# An antibody at the arginine loop of a monooxygenase

An arginine sits in a surface loop of the antibiotic biosynthesis monooxygenase from Paenisporosarcina. That loop, a neighboring strand and a helical stretch form the site for a designed antibody Fv.

Target sequence: MIIIHAKFQLQADQEQAFLEEIRQLITGSRAESANFSYDLMKDTENEYVYTMVEVWADLAGVESHNKSDHYISFVGKAPQYLARPLDVKVYESKEI

Starting VH and VL: VH: EVQLVESGGGLIQPGGSLRLSCAASGLNILFFYESWVRQAPGKGLEWVSVLWNGVYTFYAGSVKGRFTISRDNSKNTLYLQMNSLRAEDTAVYYCARNLYNYYMDVWGQGTTVTVSS VL: DIQMTQSPSSLSASVGDRVTITCRASQSIYAYLNWYQQKPGKAPKLLIYAADELKSGVPSRFSGSGSGTDFTLTISSLQPEDFATYYCQQLINISSSTFGPGTKVDIK

The predicted pose of the binder on its target:
């Protein structure tokens, strides 16, 4: 089981555009058979900071996701919304 | 540890072709950003090409139409097909990869291409 | 294309010196700036990403700062192994990237 934390640090004037655009990514990602969850979390202490918390069956599922039209479309536009580069952490995990 | 090993460099005449290879060892996972960077003798680093998310390809203006970046997923190997080589293409060619971030944290040791008559 | 400049082009320094290298972009790149170290005959090594994030395993004497167009790499106390050439790189657009021309740091 693979957990991903993808941190978005937005330009202050791009938050609404980001939230509108990322809905397609969320919808497409949740429809993938290897996706267990795909949830956008707002940081309550840091303005304009969001983290996508993702749970995937395995690395093959993550690979398929990274090649998807919804992922590529969003990531290609991401610099328009971000004040800092996307920061991604990947964990191999087991639910206990 | 991920290690990258370039090969396929050599001496070639102007107008010739070479294919560079970059084989990955250690981790067998998808790279988000896969690139070629070159360095002419005594010069700085020059970005050449990128394969983004295994799907989209982009090229520096100086090589567009002559070079082709590609990947063989079964061999976990990145390629640079270089056609119509010119003297100004003489350089050490590095491959560099990143798993999920917009920076190049894994580099090969480079392979040398010399284009000379 | 986004042009990158670095200053100085070279410098001479002694072990223990504080070294400051600047990088300037022709337009805003926000924090999409990386710093690399390269020693003769070696591949570049990532030091700093996202303008100010220290790569794991890189000594804490290295630091980065800046956003927008003006960026700084600082070495607080130069060590013998720090004599190298330093490059900045912008990667705001996935379709193109630009390295700065480099700053050579030599033994005085």
């Amino acid at each position: 089981m693979i957990i991903i934390h993808a941190k978005f640090q937005l330009q202050a004037d791009q938050e609404q555009a980001f939230l509108e655009e990322i809905r397609q990514l969320i919808t497409g990602s949740r429809a993938e058979s290897a996706n267990f969850s795909y949830d956008l979390m707002k940081d309550t202490e840091n303005e304009y900071v969001y983290t996508m918390v993702e749970v995937w069956a395995d690395l093959a599922g993550v690979e398929s996701h990274n090649k998807s039209d919804h992922y590529i479309s969003f990531v290609g536009k991401a610099p328009q919304y971000l004040a800092r580069p996307l920061d991604v952490k990947v964990y191999e995990s087991k639910e206990i | 540890e991920v290690q990258l090993v370039e090969s396929g460099g050599g001496l070639i005449q102007p107008g010739g072709s070479l294919r560079l290879s970059c084989a990955a060892s250690g981790l067998n996972i998808l790279f988000f950003y896969e690139s070629w960077v070159r360095q002419a003798p005594g010069k700085g680093l020059e970005w050449v090409s990128v394969l983004w998310n295994g799907v989209y390809t982009f090229y520096a203006g100086s090589v567009k139409g002559r070079f082709t970046i590609s990947r063989d997923n079964s061999k976990n190997t990145l390629y640079l097909q270089m056609n119509s080589l010119r003297a100004e293409d003489t350089a050490v060619y590095y491959c560099a990869r990143n798993l999920y971030n917009y920076y190049m944290d894994v580099w090969g040791q480079g392979t040398t291409v010399t284009v000379s008559s | 294309d986004i042009q990158m400049t670095q200053s100085p082009s070279s410098l001479s320094a002694s072990v223990g010196d504080r070294v400051t290298i600047t990088c300037r972009a022709s337009q805003s790149i926000y924090a999409y700036l990386n710093w690399y170290q390269q020693k003769p005959g070696k591949a570049p090594k990532l030091l700093i990403y996202a303008a100010d994030e220290l790569k794991s395993g890189v000594p804490s004497r290295f630091s980065g700062s800046g956003s927008g167009t003006d960026f700084t790499l600082t070495i607080s106390s130069l060590q013998p192994e720090d004599f190298a050439t330093y490059y900045c790189q912008q990667l705001i657009n996935i379709s193109s990237s630009t390295f700065g021309p480099g700053t050579k740091v030599d033994i005085k």

Numbering runs sequentially along each chain, making the target's arginine R84. Antibody residues are marked VH or VL, and each mutant is compared with the parent sequence, the best design so far. All structures and outcomes here are computed predictions, not measurements.

## The R84 loop and the helical face

Q: Is VL Y32T predicted to gain affinity?

A: No, predicted affinity falls. This CDR-L1 tyrosine lies against target P79, R84 and P85, and with threonine the antibody cannot be placed reliably. A short side chain probably covers too little of the loop.

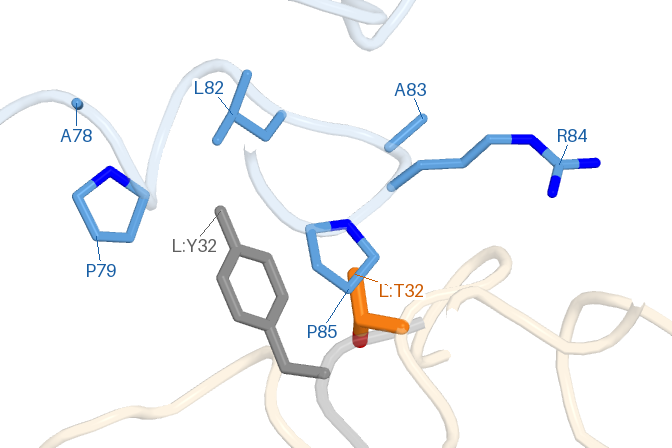
VL Y32T beside target P79, R84 and P85, with the old side chain gray, the new one orange and the target blue. Only one of the repeated predictions is pictured each time, with dashes for its possible hydrogen bonds; a bond that most other predictions lack is treated as absent in the text.

Q: What does VH I29F+N101M with VL Y30F+Y32L do to binding?

A: It greatly weakens predicted binding. In the parent sequence, VH I29 touches target L59, VH N101 hydrogen-bonds to the target V88 backbone, VL Y30 hydrogen-bonds to target Q11, and VL Y32 covers the loop. The mutant has no dependable bound structure. Losing polar groups may contribute, but no single change can be blamed.

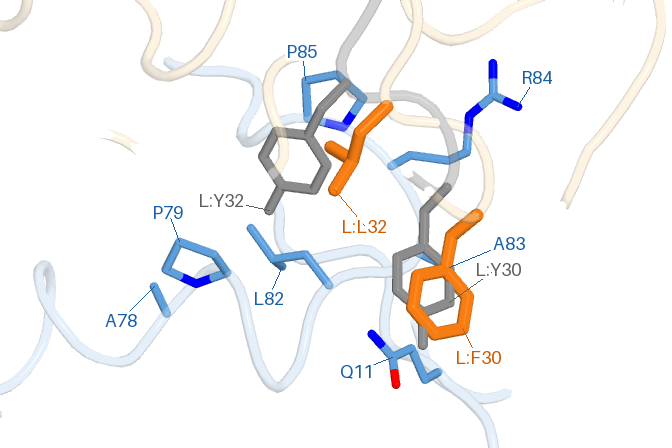
VL Y30F+Y32L near target Q11, P79, R84 and P85.

Q: Is VH F32L expected to outperform the parent sequence?

A: No, predicted binding is on par, and phenylalanine stays. Its ring in CDR-H1 meets target Y71 and V75, whereas leucine only grazes Y71. That helical contact seems to contribute little.

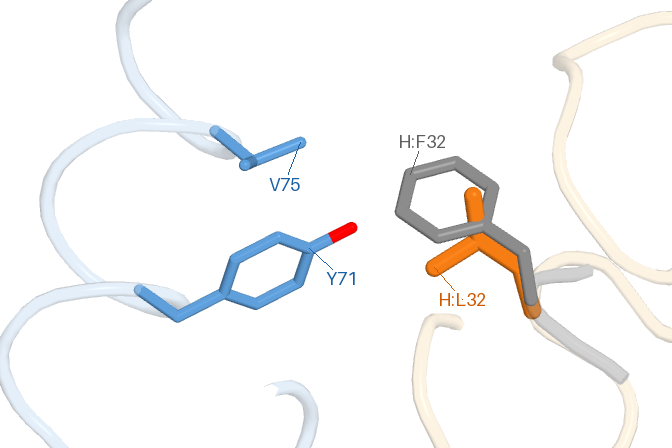
VH F32L beside target Y71 and V75.

Q: Does VH I29N+F32K+Y102W with VL A31V bring a gain in affinity?

A: No, predicted affinity drops sharply, and no convincing complex emerges. Polar side chains replace VH I29 and F32, which touched target L59, Y71 and V75. VH Y102, which skimmed target V75 and P85, grows larger. So does VL A31, which rested on target R84 and shared a backbone hydrogen bond with target A83. Either lost hydrophobic contact or crowding could be responsible.

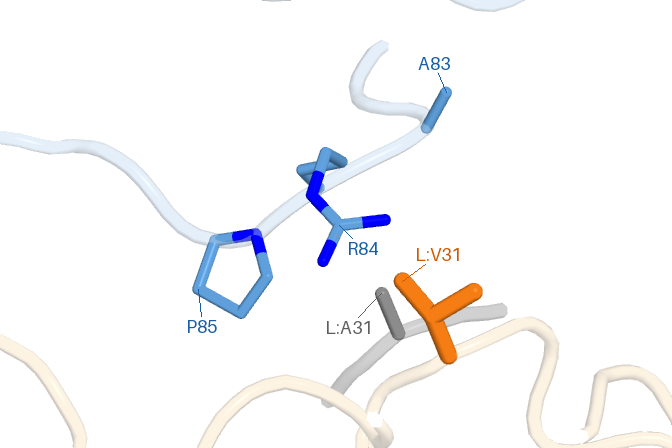
VL A31V beside target A83, R84 and P85.

## CDR-H3 and the target strand

Q: How does VH L30F+W52Y+V55G+Y100G affect binding?

A: Predicted binding is much weaker, with no trustworthy placement. In the parent sequence, VH L30 meets target E63, VH W52 covers target I72 and V75, and VH V55 brushes I72. VH Y100 lies across target V62, V88 and V90. The glycines remove packing surface and may loosen their loops, though the four effects cannot be separated.

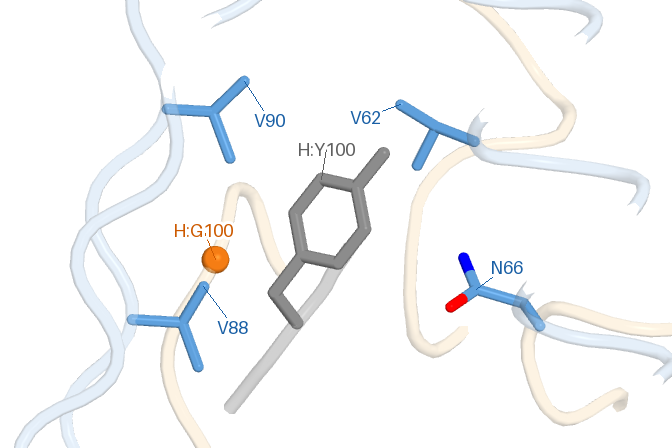
VH Y100G near target V62, V88 and V90.

Q: Does VH Y100T alone outperform the parent sequence?

A: No, the two are predicted to bind similarly, so tyrosine remains. Threonine gives up packing against target V62 and V88 but keeps V90 and hydrogen-bonds to the V88 backbone. VH V55 also picks up target K67. These gains may offset the missing ring.

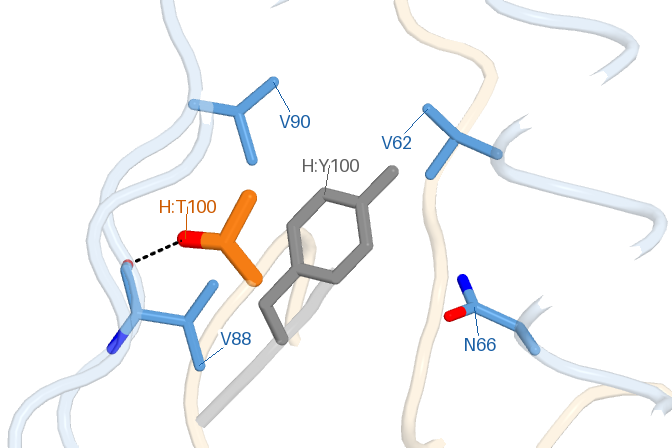
VH Y100T beside target V62, V88 and V90.

## CDR-L2 and CDR-H2

Q: Is VL A50F a gain-of-affinity change?

A: No, predicted affinity falls steeply. This CDR-L2 alanine nestles against target P85 while its backbone hydrogen-bonds to target R84. With phenylalanine the binding arrangement becomes uncertain, suggesting there is no room for a ring.

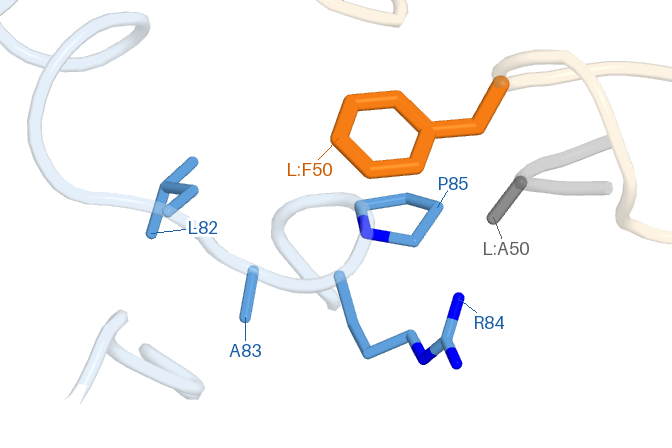
VL A50F beside target R84 and P85.

Q: What does VH Y56Q do to binding?

A: It strengthens predicted binding, and this mutant becomes the parent sequence. The CDR-H2 tyrosine leaned on target I72, which glutamine hardly reaches, and VH F32 loses its contact with target Y71. These thinner contacts do not explain the gain.

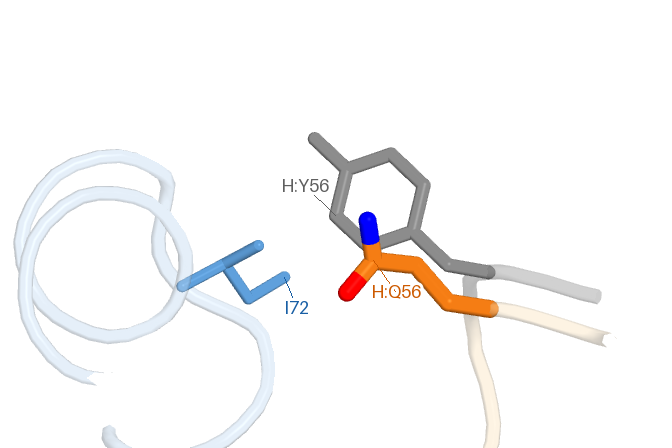
VH Y56Q beside target I72.

## Between the helix and the strand

Q: Is it fair to say that VH F32T+Q56W+Y100F+N101F outperforms the parent sequence?

A: No, it is predicted to underperform. VH W56 restores packing against target I72, and VH T32 grazes target N66 where phenylalanine had no stable partner. VH F100 keeps target V88 and V90 but loses the hydrogen bond to N66 that tyrosine makes in this parent sequence. VH F101 loses asparagine's bond to the V88 backbone. The missing hydrogen bonds are plausible causes, though neither is isolated.

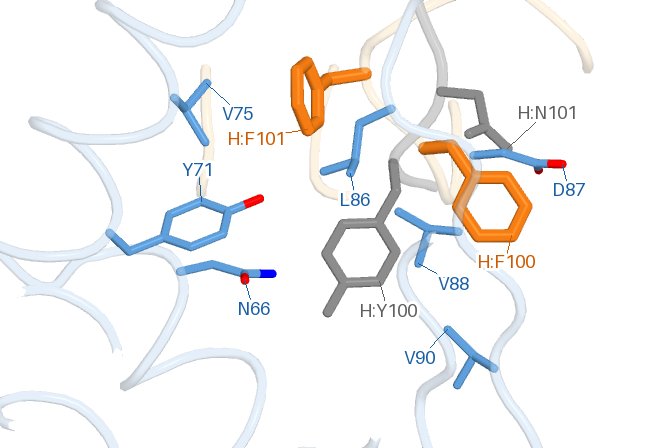
VH Y100F+N101F near target N66, V88 and V90.

Q: Does VH Y100G by itself raise affinity?

A: No, it lowers predicted affinity. Tyrosine engages target N66, V88 and V90, while glycine holds no lasting contact. Elsewhere, VH L30 gains target V62 and VH R71 forms a salt bridge with target E63, but VL A31 loses its backbone bond to target A83. Since threonine was tolerated earlier, the position seems to need a side chain that reaches the strand, though not necessarily a ring.

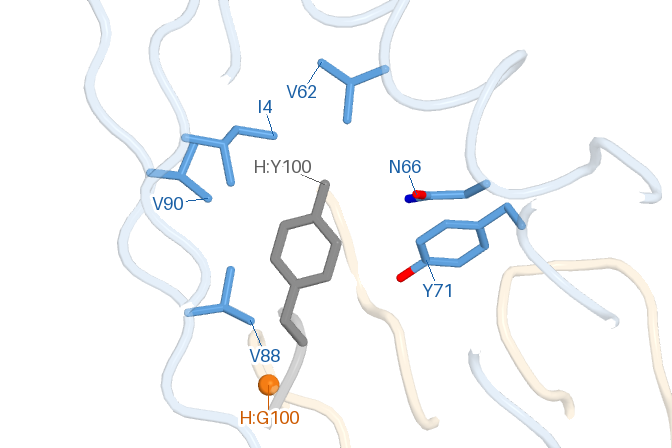
VH Y100G beside target N66, V88 and V90.

## CDR-L1 and CDR-H1

Q: What happens to binding with VH L30Y+W52I and VL Y30R+Y32F?

A: Predicted binding strengthens, and all four changes enter the parent sequence. VL R30 gives up tyrosine's hydrogen bond to target Q11, still touches that residue, and bonds to the backbone of target P79 and L82. Arginine's long reach and hydrogen-bond donors suit exposed carbonyls. VL F32 retains target L82, R84 and P85 but releases P79.

Across the interface, VH Y30 rests on target E63, which leucine had come to touch only lightly. VH I52 loses tryptophan's contact with target V75, and VH F32 regains target Y71. This mutant alone cannot apportion the credit.

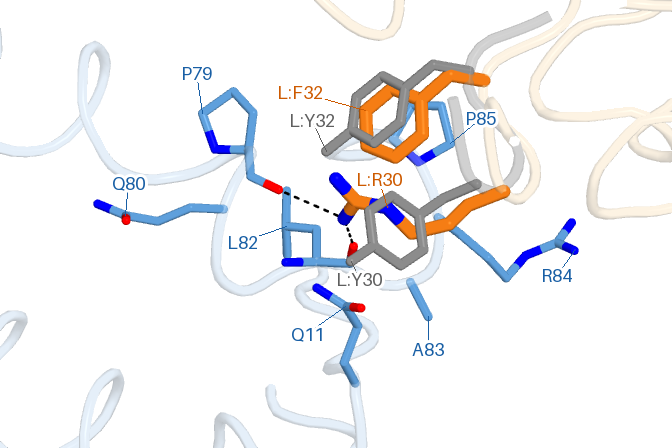
VL Y30R+Y32F near target Q11, P79, L82, R84 and P85.

Q: Does the reversal VL F32Y outperform the parent sequence?

A: No, it underperforms in the prediction. Tyrosine keeps target R84 and P85 but loses L82. It reached L82 in the previous parent sequence, so its hydroxyl may fit less well alongside the newer changes.

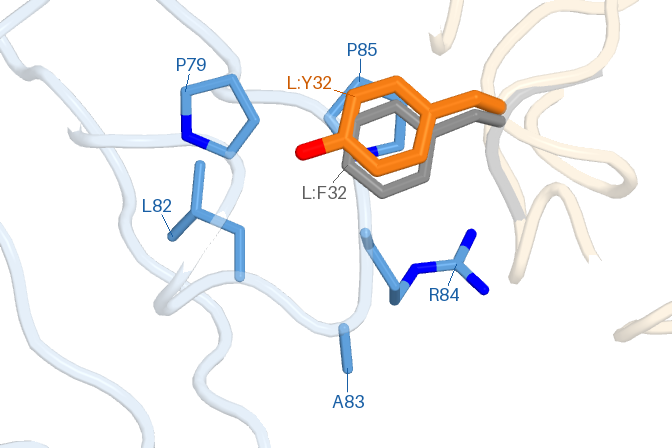
VL F32Y beside target L82, R84 and P85.

Q: Does VH Y30F improve affinity?

A: No, predicted affinity is essentially unchanged, and tyrosine is kept. Phenylalanine still lies against target E63 and adds K67, so the hydroxyl appears dispensable.

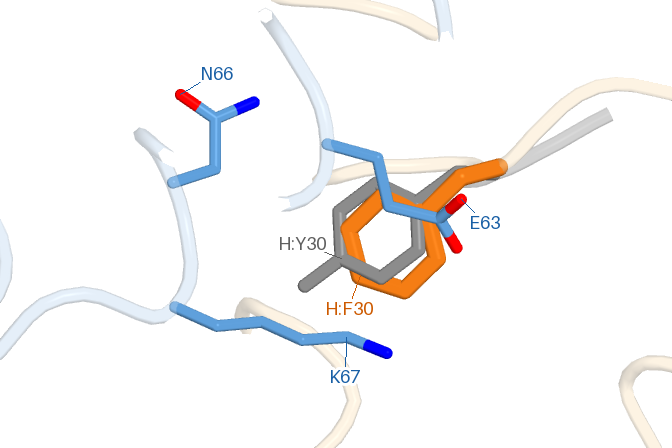
VH Y30F beside target E63, N66 and K67.

## Either side of the R84 loop

Q: What does VL A50N do to binding?

A: It weakens predicted binding. Asparagine preserves both the backbone bond to target R84 and the packing against P85, so the contacts offer no explanation. Together with the phenylalanine result, this suggests a tight space best filled by a small residue.

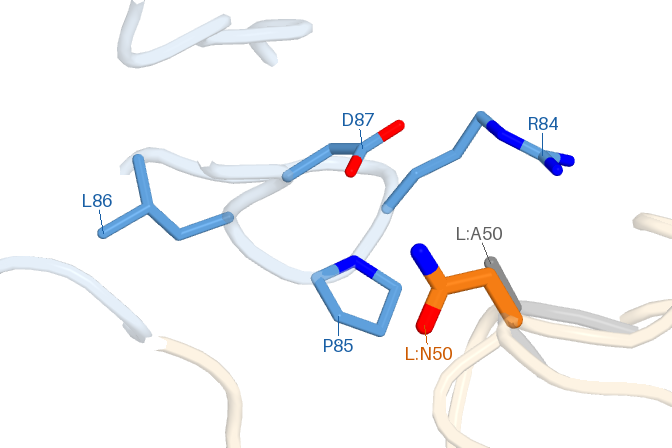
VL A50N near target R84, P85 and D87.

Q: Is VL R30M expected to outperform the parent sequence?

A: No, predicted binding is poorer. Methionine still touches target Q11 but cannot make arginine's hydrogen bonds to the P79 and L82 backbone. Those bonds probably account for arginine's advantage.

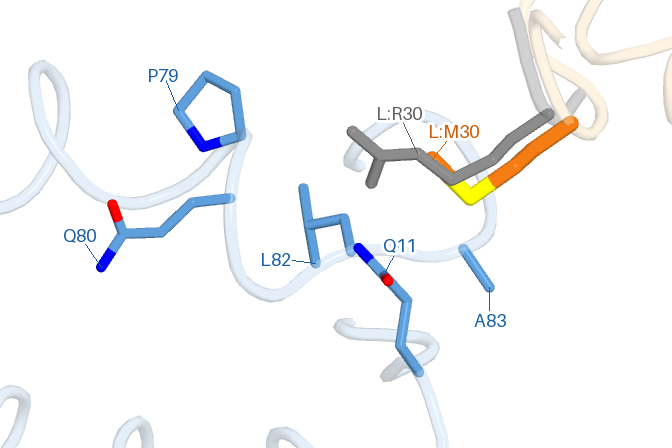
VL R30M beside target Q11, P79 and L82.

## The whole interface

The best design carries VH L30Y+W52I+Y56Q and VL Y30R+Y32F. It is predicted to bind far better than the starting design, with moderate confidence in the modelled interface.

Final VH and VL: VH: EVQLVESGGGLIQPGGSLRLSCAASGLNIYFFYESWVRQAPGKGLEWVSVLINGVQTFYAGSVKGRFTISRDNSKNTLYLQMNSLRAEDTAVYYCARNLYNYYMDVWGQGTTVTVSS VL: DIQMTQSPSSLSASVGDRVTITCRASQSIRAFLNWYQQKPGKAPKLLIYAADELKSGVPSRFSGSGSGTDFTLTISSLQPEDFATYYCQQLINISSSTFGPGTKVDIK

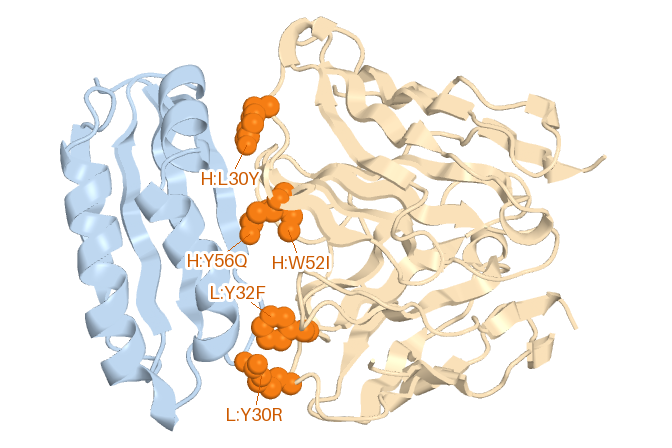
The final complex, with the target pale blue, the antibody pale orange and side chains that differ from the start as orange spheres.

The predictions favor a close VL fit around the target's R84 loop: arginine at VL 30 to bond with the backbone, phenylalanine at VL 32 to cover target L82, R84 and P85, and a small alanine at VL 50. VL D52 and E53 form salt bridges with R84, although no mutant tests them.

Along the strand, they favor a side chain at VH 100 that reaches target V88 and V90. VH N101 and N53 add hydrogen bonds to the target backbone at V88 and N66 respectively, but their individual value is unknown. The helical face looks more forgiving: tyrosine or phenylalanine serves at VH 30, leucine is tolerated at VH 32, and glutamine is preferred to tyrosine at VH 56.

The predictions argue against enlarging VL 50, removing the ring at VL 32, stripping the hydrogen-bond donors from VL 30, or cutting VH 100 down to glycine.